Interviewer: The target is a radical SAM protein from Verrucomicrobiota.

Target sequence: MDVSGDGHRHAATTKLEVAMGLETAHPQVLEKLNKRMTLDQFRRAAEFLRKNELALRVFILVKPPFLDETEALLWAKRSIDFAFDCGATVVSLIPTRFGNGALEALAEHGDFFPPKVATLEAALEYGVGLRRGRAFADLWDLQKFADCPACFEQRRARLLEMNLGQAVPARVVCGRCREGLPGNGTSALH

Starting minibinder: MKYEVKIKVKKINPKVVIKFLKLFAEYGVSYVFVDFYFKDDDDEIILTFYIDPNNLKSLYEEMDEIVKESNDDDDDDDDDDEVDIEFYDYEY

Backbone model:
Amino acid sequence: MDVSGDGHRHAATTKLEVAMGLETAHPQVLEKLNKRMTLDQFRRAAEFLRKNELALRVFILVKPPFLDETEALLWAKRSIDFAFDCGATVVSLIPTRFGNGALEALAEHGDFFPPKVATLEAALEYGVGLRRGRAFADLWDLQKFADCPACFEQRRARLLEMNLGQAVPARVVCGRCREGLPGNGTSALH
Amino acid sequence: MKYEVKIKVKKINPKVVIKFLKLFAEYGVSYVFVDFYFKDDDDEIILTFYIDPNNLKSLYEEMDEIVKESNDDDDDDDDDDEVDIEFYDYEY
Repeated sequence: MDVSGDGHRHAATTKLEVAMGLETAHPQVLEKLNKRMTLDQFRRAAEFLRKNELALRVFILVKPPFLDETEALLWAKRSIDFAFDCGATVVSLIPTRFGNGALEALAEHGDFFPPKVATLEAALEYGVGLRRGRAFADLWDLQKFADCPACFEQRRARLLEMNLGQAVPARVVCGRCREGLPGNGTSALH
Repeated sequence: MKYEVKIKVKKINPKVVIKFLKLFAEYGVSYVFVDFYFKDDDDEIILTFYIDPNNLKSLYEEMDEIVKESNDDDDDDDDDDEVDIEFYDYEY
């Protein structure tokens, strides 16, 4: 906080940030989520906001229902690309959480399982590394996504560092879960 | 103390939506979540933001004036093009 002579002499008409939920760029999953906006409609809305010089934040689900872990990373990357192509200034990566009953029902049928922390981590690394805008991961209650206690705190710390610094630090390597090892993990799925 | 406000805008008119967003900025709003709901022939937008509840009456009055002015200024036929808004109570 800059408090010395803290006058916003030229910040009067500050930039309004508008936020929109994309969810996913996967068109079939988007339709199954009952999202009432197609990708074309989203693009047009985003373009309209950008024409009026509004800052645009786009919310993306990491591993929405109907995707396995490999597909989840692929489509998180594609969703990030799509959001920036539409003119987003910020992307926010939301690990898909239980909490509304619908996802619990899908999980009982094998159609949903929450993402791994490493998958969220790889998606954020991609978004930050593009340098097309700012990218953030939602870290609220992240321990609920932990699947390896040996590396969880290191991955949480790395995620926080990427959020704050918008730079990609060295990857966490974990021999227990094998995430981050050469030739293994999400980065091997190009 | 600021409250979360949701405003539904029926029959999307881009010019009116931009006037609303600029008006919100004049009230110190810096962040607006926009939900688009596309229905058959009847598109809706929900605008969600935080504002001091003491400013709500004047905000709503100015929004109503923007709608009225927009609907009155066009030489176009008024049928089916009128913007309508619904105010939802501020949430805690």

Designer: Every structure and outcome here is a computed prediction, with no binding measured.

Interviewer: Binder Leu21 packs against target Leu16 and Val18, and binder Phe36 against target Met20, Met37 and Ala45. Would Leu21Arg+Phe36Ile hold on more firmly?

Designer: No, far less firmly, the prediction says. No reliable pose emerges. Arginine probably suits that greasy patch poorly, though Ile36 may contribute.

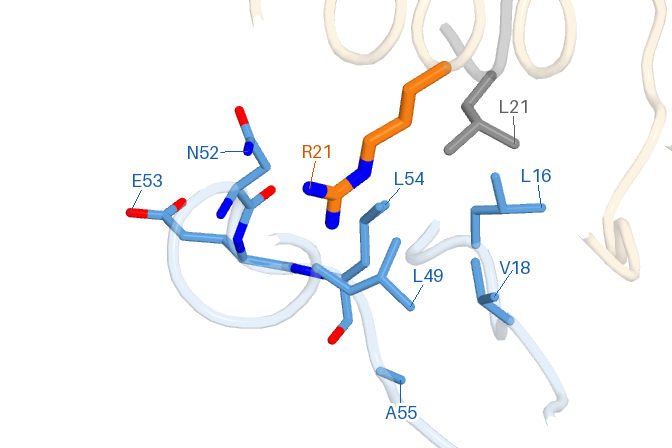
Leu21Arg overlaid on the parent's pose near target Leu16 and Val18, with old side chains gray, new ones orange and target residues blue. Only one of the repeated predictions is pictured each time, with dashes for its possible hydrogen bonds; the text counts only contacts that most of the models share.

Interviewer: Does Val34Leu+Tyr37Glu+Pro53Ala weaken the interaction? Val34 contacts target Val18 and Ala19, Tyr37 grazes target Arg36, and Pro53 has no steady partner.

Designer: Yes, it is predicted to weaken. Leu34 adds target Met20 and Glu37 packs against Arg36, while binder Tyr31 loses target Glu17. These contacts don't clearly explain the decline.

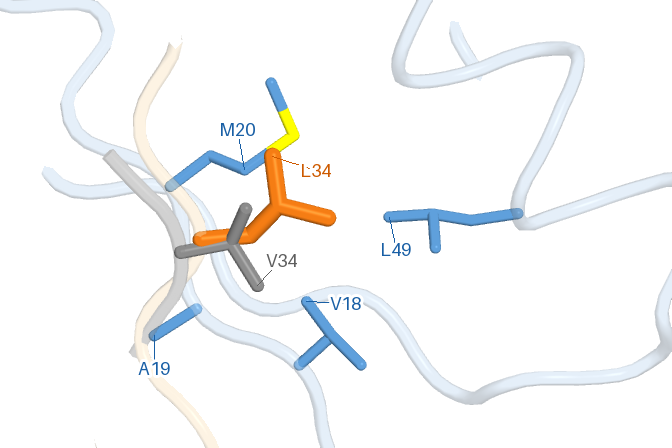
Val34Leu beside target Val18, Ala19 and Met20.

Interviewer: Is Pro14Phe+Val17Thr+Phe33Leu better or worse? Helical Pro14 touches target Phe48, Val17 nothing steadily, and Phe33 target Ala19, Met20 and Phe59.

Designer: Better; predicted binding improves, making this the parent. Phe14 covers target Ala45 and Phe48, Thr17 stays uninvolved, and Leu33 keeps only Ala19. Broader hydrophobic packing at 14 may help, but no mutation is isolated.

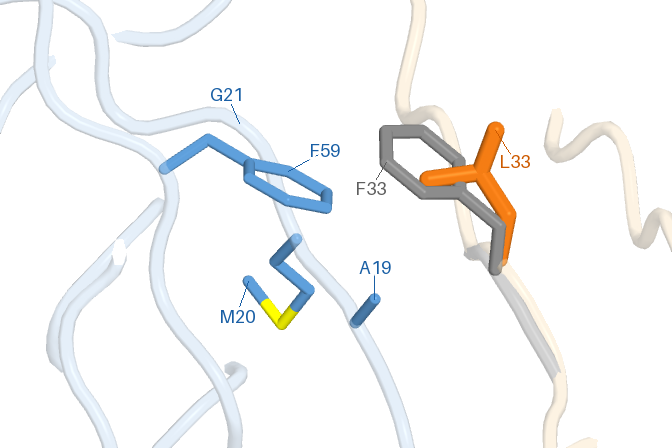
Phe33Leu near target Ala19, Met20 and Phe59.

Interviewer: Where does Leu33Trp+Val34Met+Lys39Arg land? Leu33 touches target Ala19, Val34 packs on target Val18, and Lys39 lies near the target's like-charged Arg36.

Designer: Level with the parent in prediction. Trp33 adds target Gly21 and Phe59, Met34 adds Met20, and Arg39 packs against Arg36, still positive beside positive. The extra contact brings no net gain.

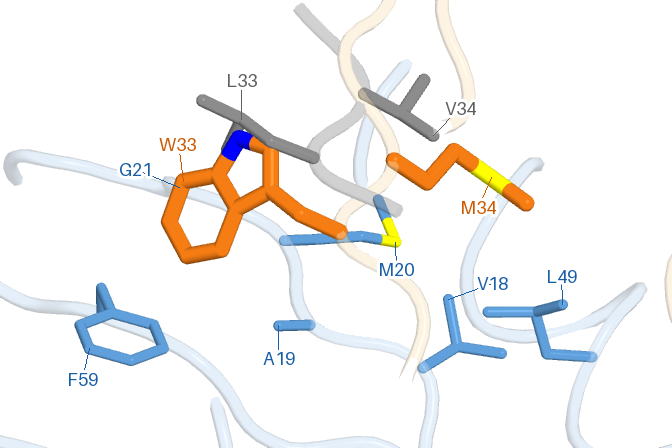
Val34Met and Leu33Trp near target Val18, Met20 and Phe59.

Interviewer: Phe14 covers target Ala45 and Phe48; Leu21 touches target Leu16, Val18 and Leu54. Would Phe14Asp+Leu21Ala grip more firmly?

Designer: No, the modelled grip is far weaker. Asp14 only brushes Phe48, Ala21 retains just Leu54, and binder Phe38 loses its backbone hydrogen bond to target Arg36. Stripping two hydrophobic anchors from the helix is the likely cause.

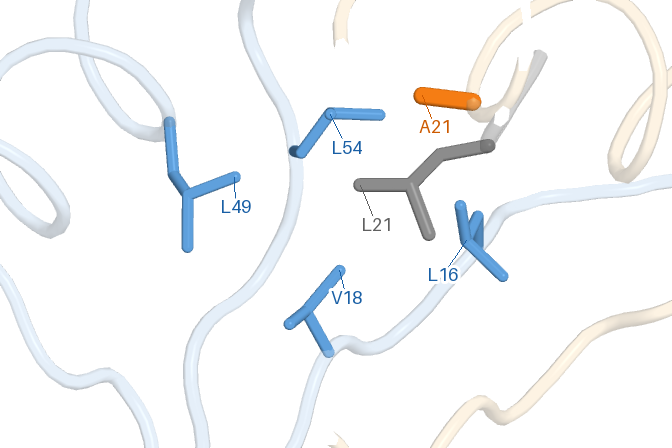
Leu21Ala near target Leu16, Val18 and Leu54.

Interviewer: Does Tyr31Ile+Val32His weaken things? Tyr31 packs against target Glu17 and Ala19. Val32 makes backbone hydrogen bonds to both and touches target Leu16.

Designer: Yes, severely in the prediction, with no dependable pose. Valine favors strands, so bulkier, polar histidine may upset the pairing with the target's strand, but losing tyrosine could matter too.

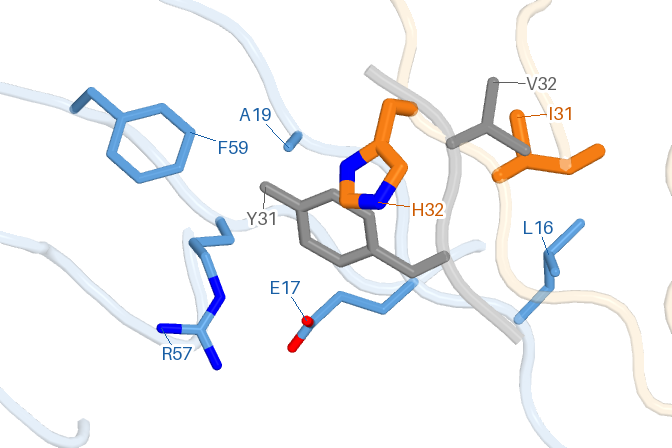
Tyr31Ile and Val32His near target Leu16, Glu17 and Ala19.

Interviewer: Should I expect better or worse from Ile18Leu+Phe38Tyr+Asp78Glu? Ile18 touches target Phe48, Leu49 and Asn52; Phe38, target Arg36, Met37 and Gln41; Asp78, nothing steadily.

Designer: Neither; predicted binding is similar. Leu18 keeps only Asn52, Tyr38 stops packing on Arg36 but retains the backbone bond, and Glu78 stays free. These conservative swaps seem tolerated together.

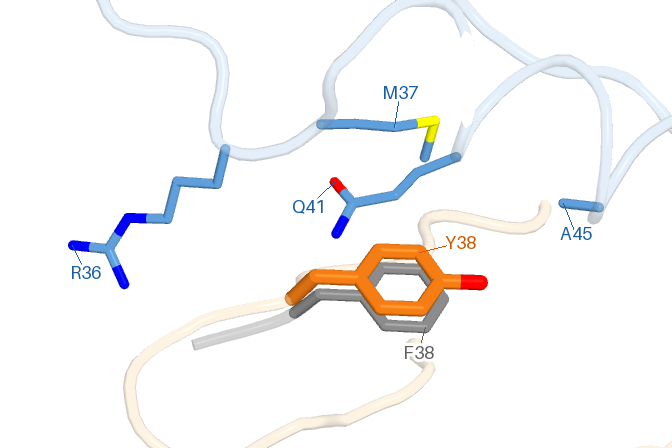
Phe38Tyr near target Arg36, Met37 and Gln41, with the parent overlaid on the mutant's pose.

Interviewer: Where does Val34Leu+Phe38Tyr land? Val34 packs on target Val18, and Phe38 on target Arg36, Met37 and Gln41.

Designer: Above the parent in prediction, so it takes over. Leu34 reaches target Met20, Tyr38 packs only on Gln41, both keep their backbone bonds, and binder Phe36 gains Gln41. Leucine may fill the space better, but each mutation appeared earlier in other company without a gain, so neither earns sole credit.

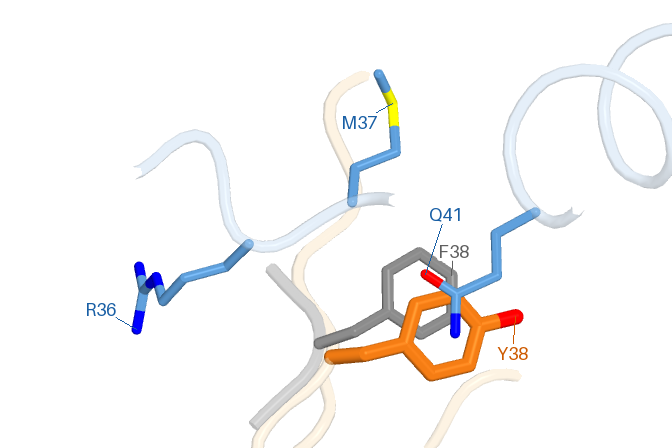
Phe38Tyr beside target Arg36, Met37 and Gln41.

Interviewer: Would Phe14Asp+Tyr37Glu hold more firmly? Phe14 rests on target Ala45 and Phe48, and Tyr37 on target Arg36.

Designer: No, less firmly, as modelled. Asp14 loses Ala45, and Glu37 hardly meets Arg36 despite their opposite charges. Both mutations trade aromatic surface for a carboxylate, and either could be costly.

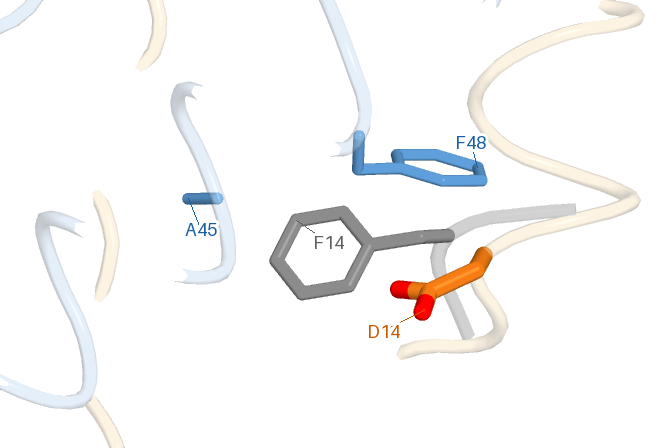
Phe14Asp beside target Ala45 and Phe48.

Interviewer: Does Glu26Arg+Tyr27Phe weaken the interaction? Neither helix residue steadily touches the target.

Designer: No, predicted binding is essentially unaffected. The replacements make no lasting contact either, which probably explains why even a charge reversal is tolerated.

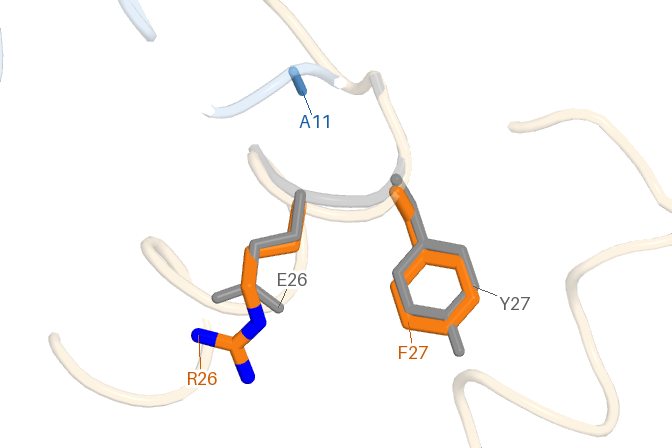
Glu26Arg and Tyr27Phe with target Ala11.

Interviewer: Is Ser30Thr+Leu33Tyr+Asn55Asp better or worse? Ser30's backbone bonds to target Glu17, Leu33 touches target Ala19, and Asn55 has no steady partner.

Designer: About the same, by prediction. Thr30 keeps the bond, Tyr33 adds target Phe59, Asp55 grazes target His8, and binder Asp35 forms a salt bridge with target Lys35. Again, a bigger residue at 33 accompanies no gain.

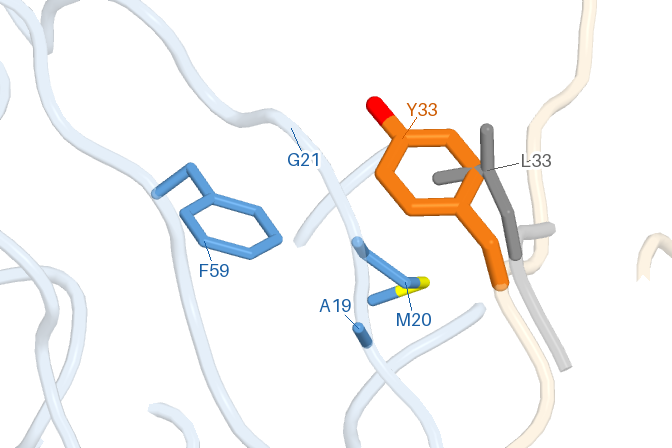
Leu33Tyr near target Ala19 and Phe59.

Interviewer: Where does Lys11Arg+Pro53Glu land? Both original residues lack steady target contacts.

Designer: On par in the prediction. The new side chains also stay clear, so they presumably have little influence on the interface.

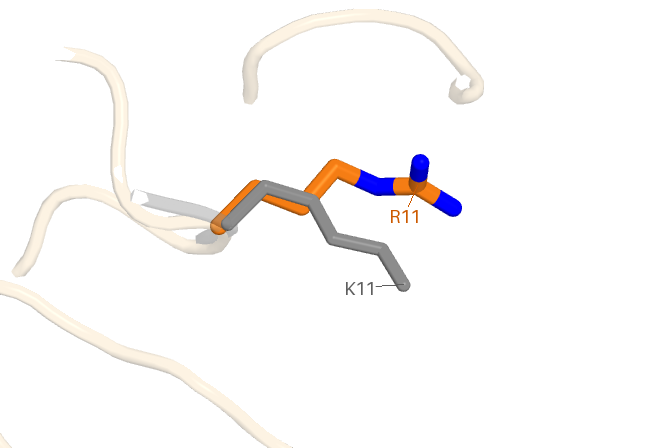
Lys11Arg, with no target residue close enough to draw.

Interviewer: Val29 grazes target Leu16, Tyr31 packs on target Ala19, and Val32 touches Leu16 while pairing with the target's strand. Would Val29Ser+Tyr31Lys+Val32Arg grip more firmly?

Designer: No, predicted binding falls sharply, and the binder finds no convincing placement. Long, charged side chains probably suit this packed strand poorly, though the individual effects are unresolved.

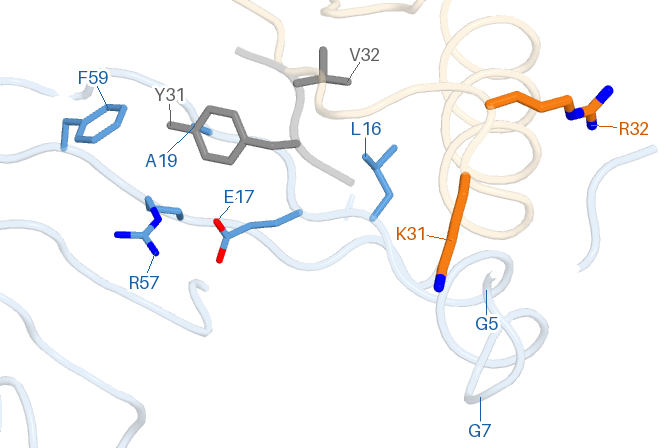
Tyr31Lys and Val32Arg overlaid on the parent's pose near target Leu16, Glu17 and Ala19.

Interviewer: Does Ile18Lys+Leu34Glu+Tyr38Phe weaken the interaction? Ile18 touches target Phe48 and Asn52; Leu34, target Val18 and Met20; Tyr38, target Arg36 and Gln41.

Designer: Yes, greatly, with no trustworthy pose predicted. Earlier parents carried Phe38, so suspicion falls on the two charges, which would be costly to bury against hydrophobic residues.

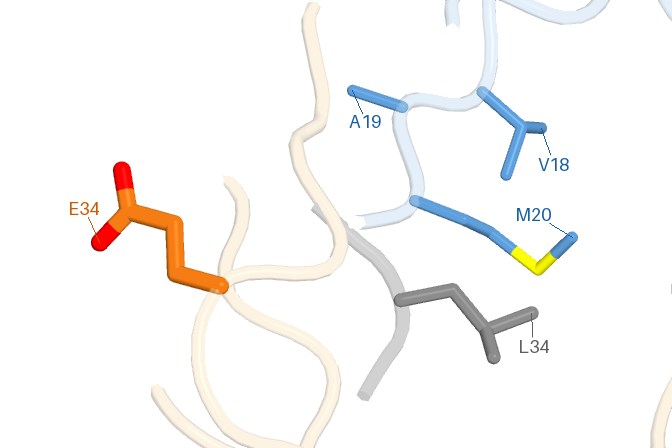
Leu34Glu overlaid on the parent's pose near target Val18 and Met20.

Interviewer: Is Phe14Asp+Ala25Gln+Ser30Thr better or worse? Phe14 covers target Ala45 and Phe48, Ala25 brushes target Leu16, and Ser30 bonds to target Glu17.

Designer: Worse; computed binding drops. Gln25 packs on Leu16 and hydrogen-bonds to target Thr14's backbone, and Thr30 keeps its bond. Asp14 again loses Ala45, making it the likeliest culprit.

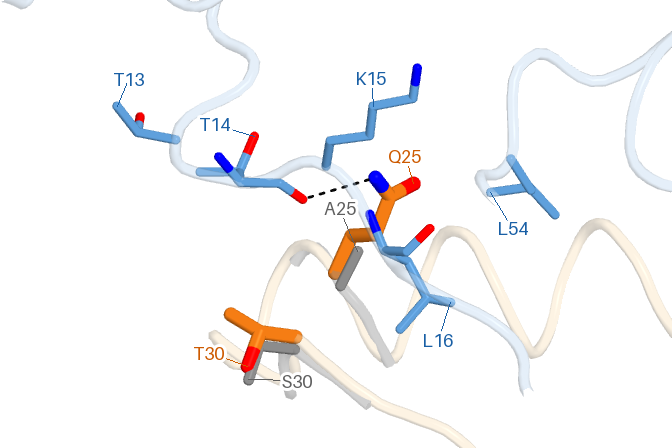
Ser30Thr and Ala25Gln near target Thr14, Lys15 and Leu16.

Interviewer: Where does Phe14Asp+Leu33Tyr land? Phe14 sits on target Ala45 and Phe48, and Leu33 on target Ala19.

Designer: Below the parent, as predicted. Tyr33 adds target Met20, Phe59 and a hydrogen bond to Gly21's backbone, while Asp14 keeps only Phe48. Tyr33 was tolerated before and every Asp14 mutant declines, which points to position 14.

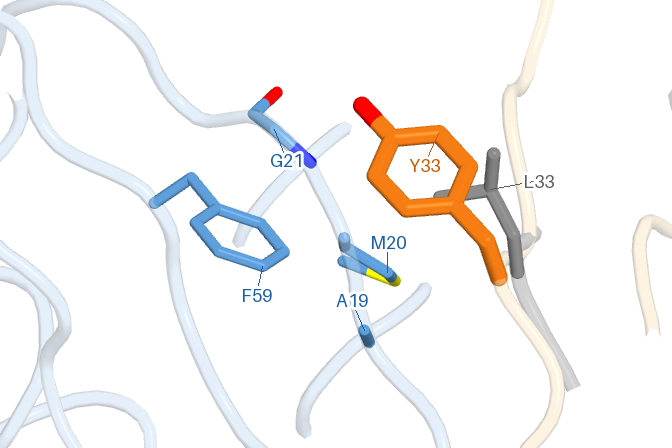
Leu33Tyr near target Met20, Gly21 and Phe59.

Interviewer: Phe36 packs against target Met20, Met37, Gln41 and Ala45, and Lys39 against target Arg36. Would Phe36Glu+Lys39Ala hold more firmly?

Designer: No, about as firmly, in the prediction. Glu36 keeps only Met37, and Ala39 scarcely reaches Arg36. Removing charge repulsion might offset the lost packing, or Phe36 may matter less than its contacts suggest.

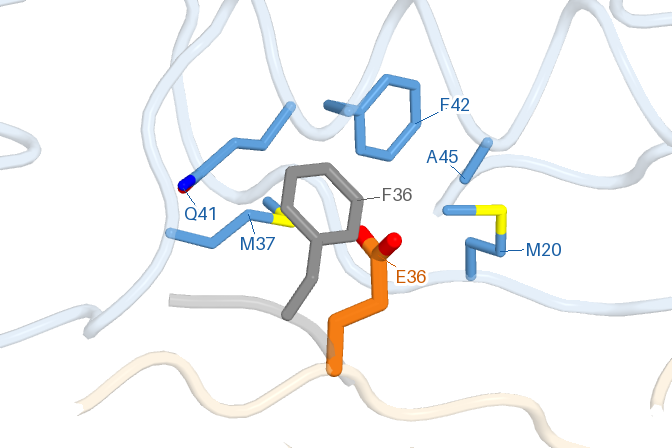
Phe36Glu near target Met20, Met37 and Ala45.

Interviewer: Does Leu21Met+Lys22Ser+Tyr31Ile weaken the interaction? Leu21 touches target Leu16, Val18 and Leu54, Lys22 hydrogen-bonds to target Asn52, and Tyr31 packs on target Ala19.

Designer: Yes, predicted binding is far weaker. Met21 keeps those partners, but Ser22 loses the bond and Ile31 shifts to target Glu17. Binder Phe14 loses target Ala45, and binder Leu34 and Phe36 lose target Met20. The interface seems to loosen broadly, with no single mutation clearly responsible.

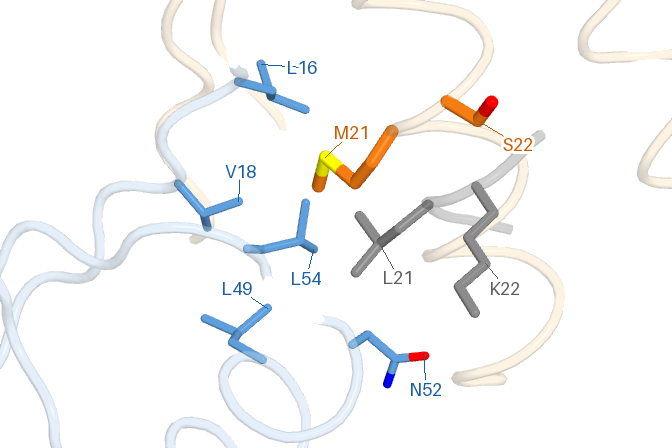
Leu21Met and Lys22Ser near target Leu16, Val18 and Asn52.

Interviewer: Which design comes out best overall?

Designer: The one carrying Pro14Phe+Val17Thr+Phe33Leu+Val34Leu+Phe38Tyr, with a confidently modelled interface and better predicted binding than the start.

Final sequence: MKYEVKIKVKKINFKVTIKFLKLFAEYGVSYVLLDFYYKDDDDEIILTFYIDPNNLKSLYEEMDEIVKESNDDDDDDDDDDEVDIEFYDYEY

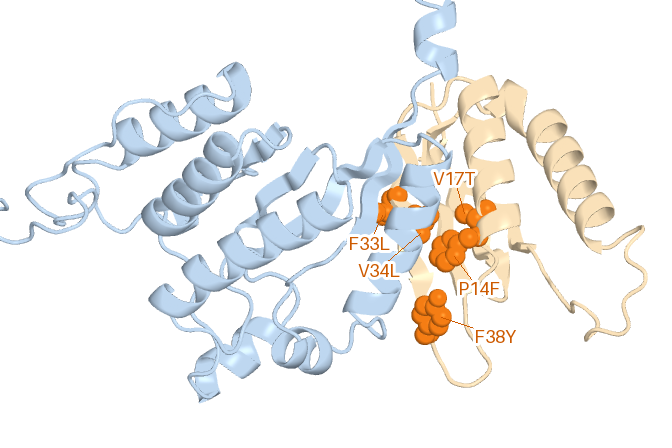
The final complex, with the target pale blue, the binder pale orange and changed side chains as orange spheres.

Interviewer: What does this target want from a binder?

Designer: The predictions favor a strand pairing with target Glu17 and Ala19 through the backbones of binder residues 30, 32 and 34, plus a backbone bond from Tyr38 to target Arg36. On that strand they favor Tyr31, compact Val32, and Leu34 against target Val18 and Met20.

On the binder's helix, they favor hydrophobic side chains: Phe14 over target Ala45 and Phe48, Ile18 beside Phe48, and Leu21 against target Leu16, Val18 and Leu54. Lys22's bond to target Asn52 may help.

Binder positions 33 and 36 look more forgiving, and mutations away from the interface show little effect. Although the evidence comes from combined mutations, the predictions argue against charges at 14, 18, 21, 31, 32 and 34, and against replacing Tyr31 or Val32.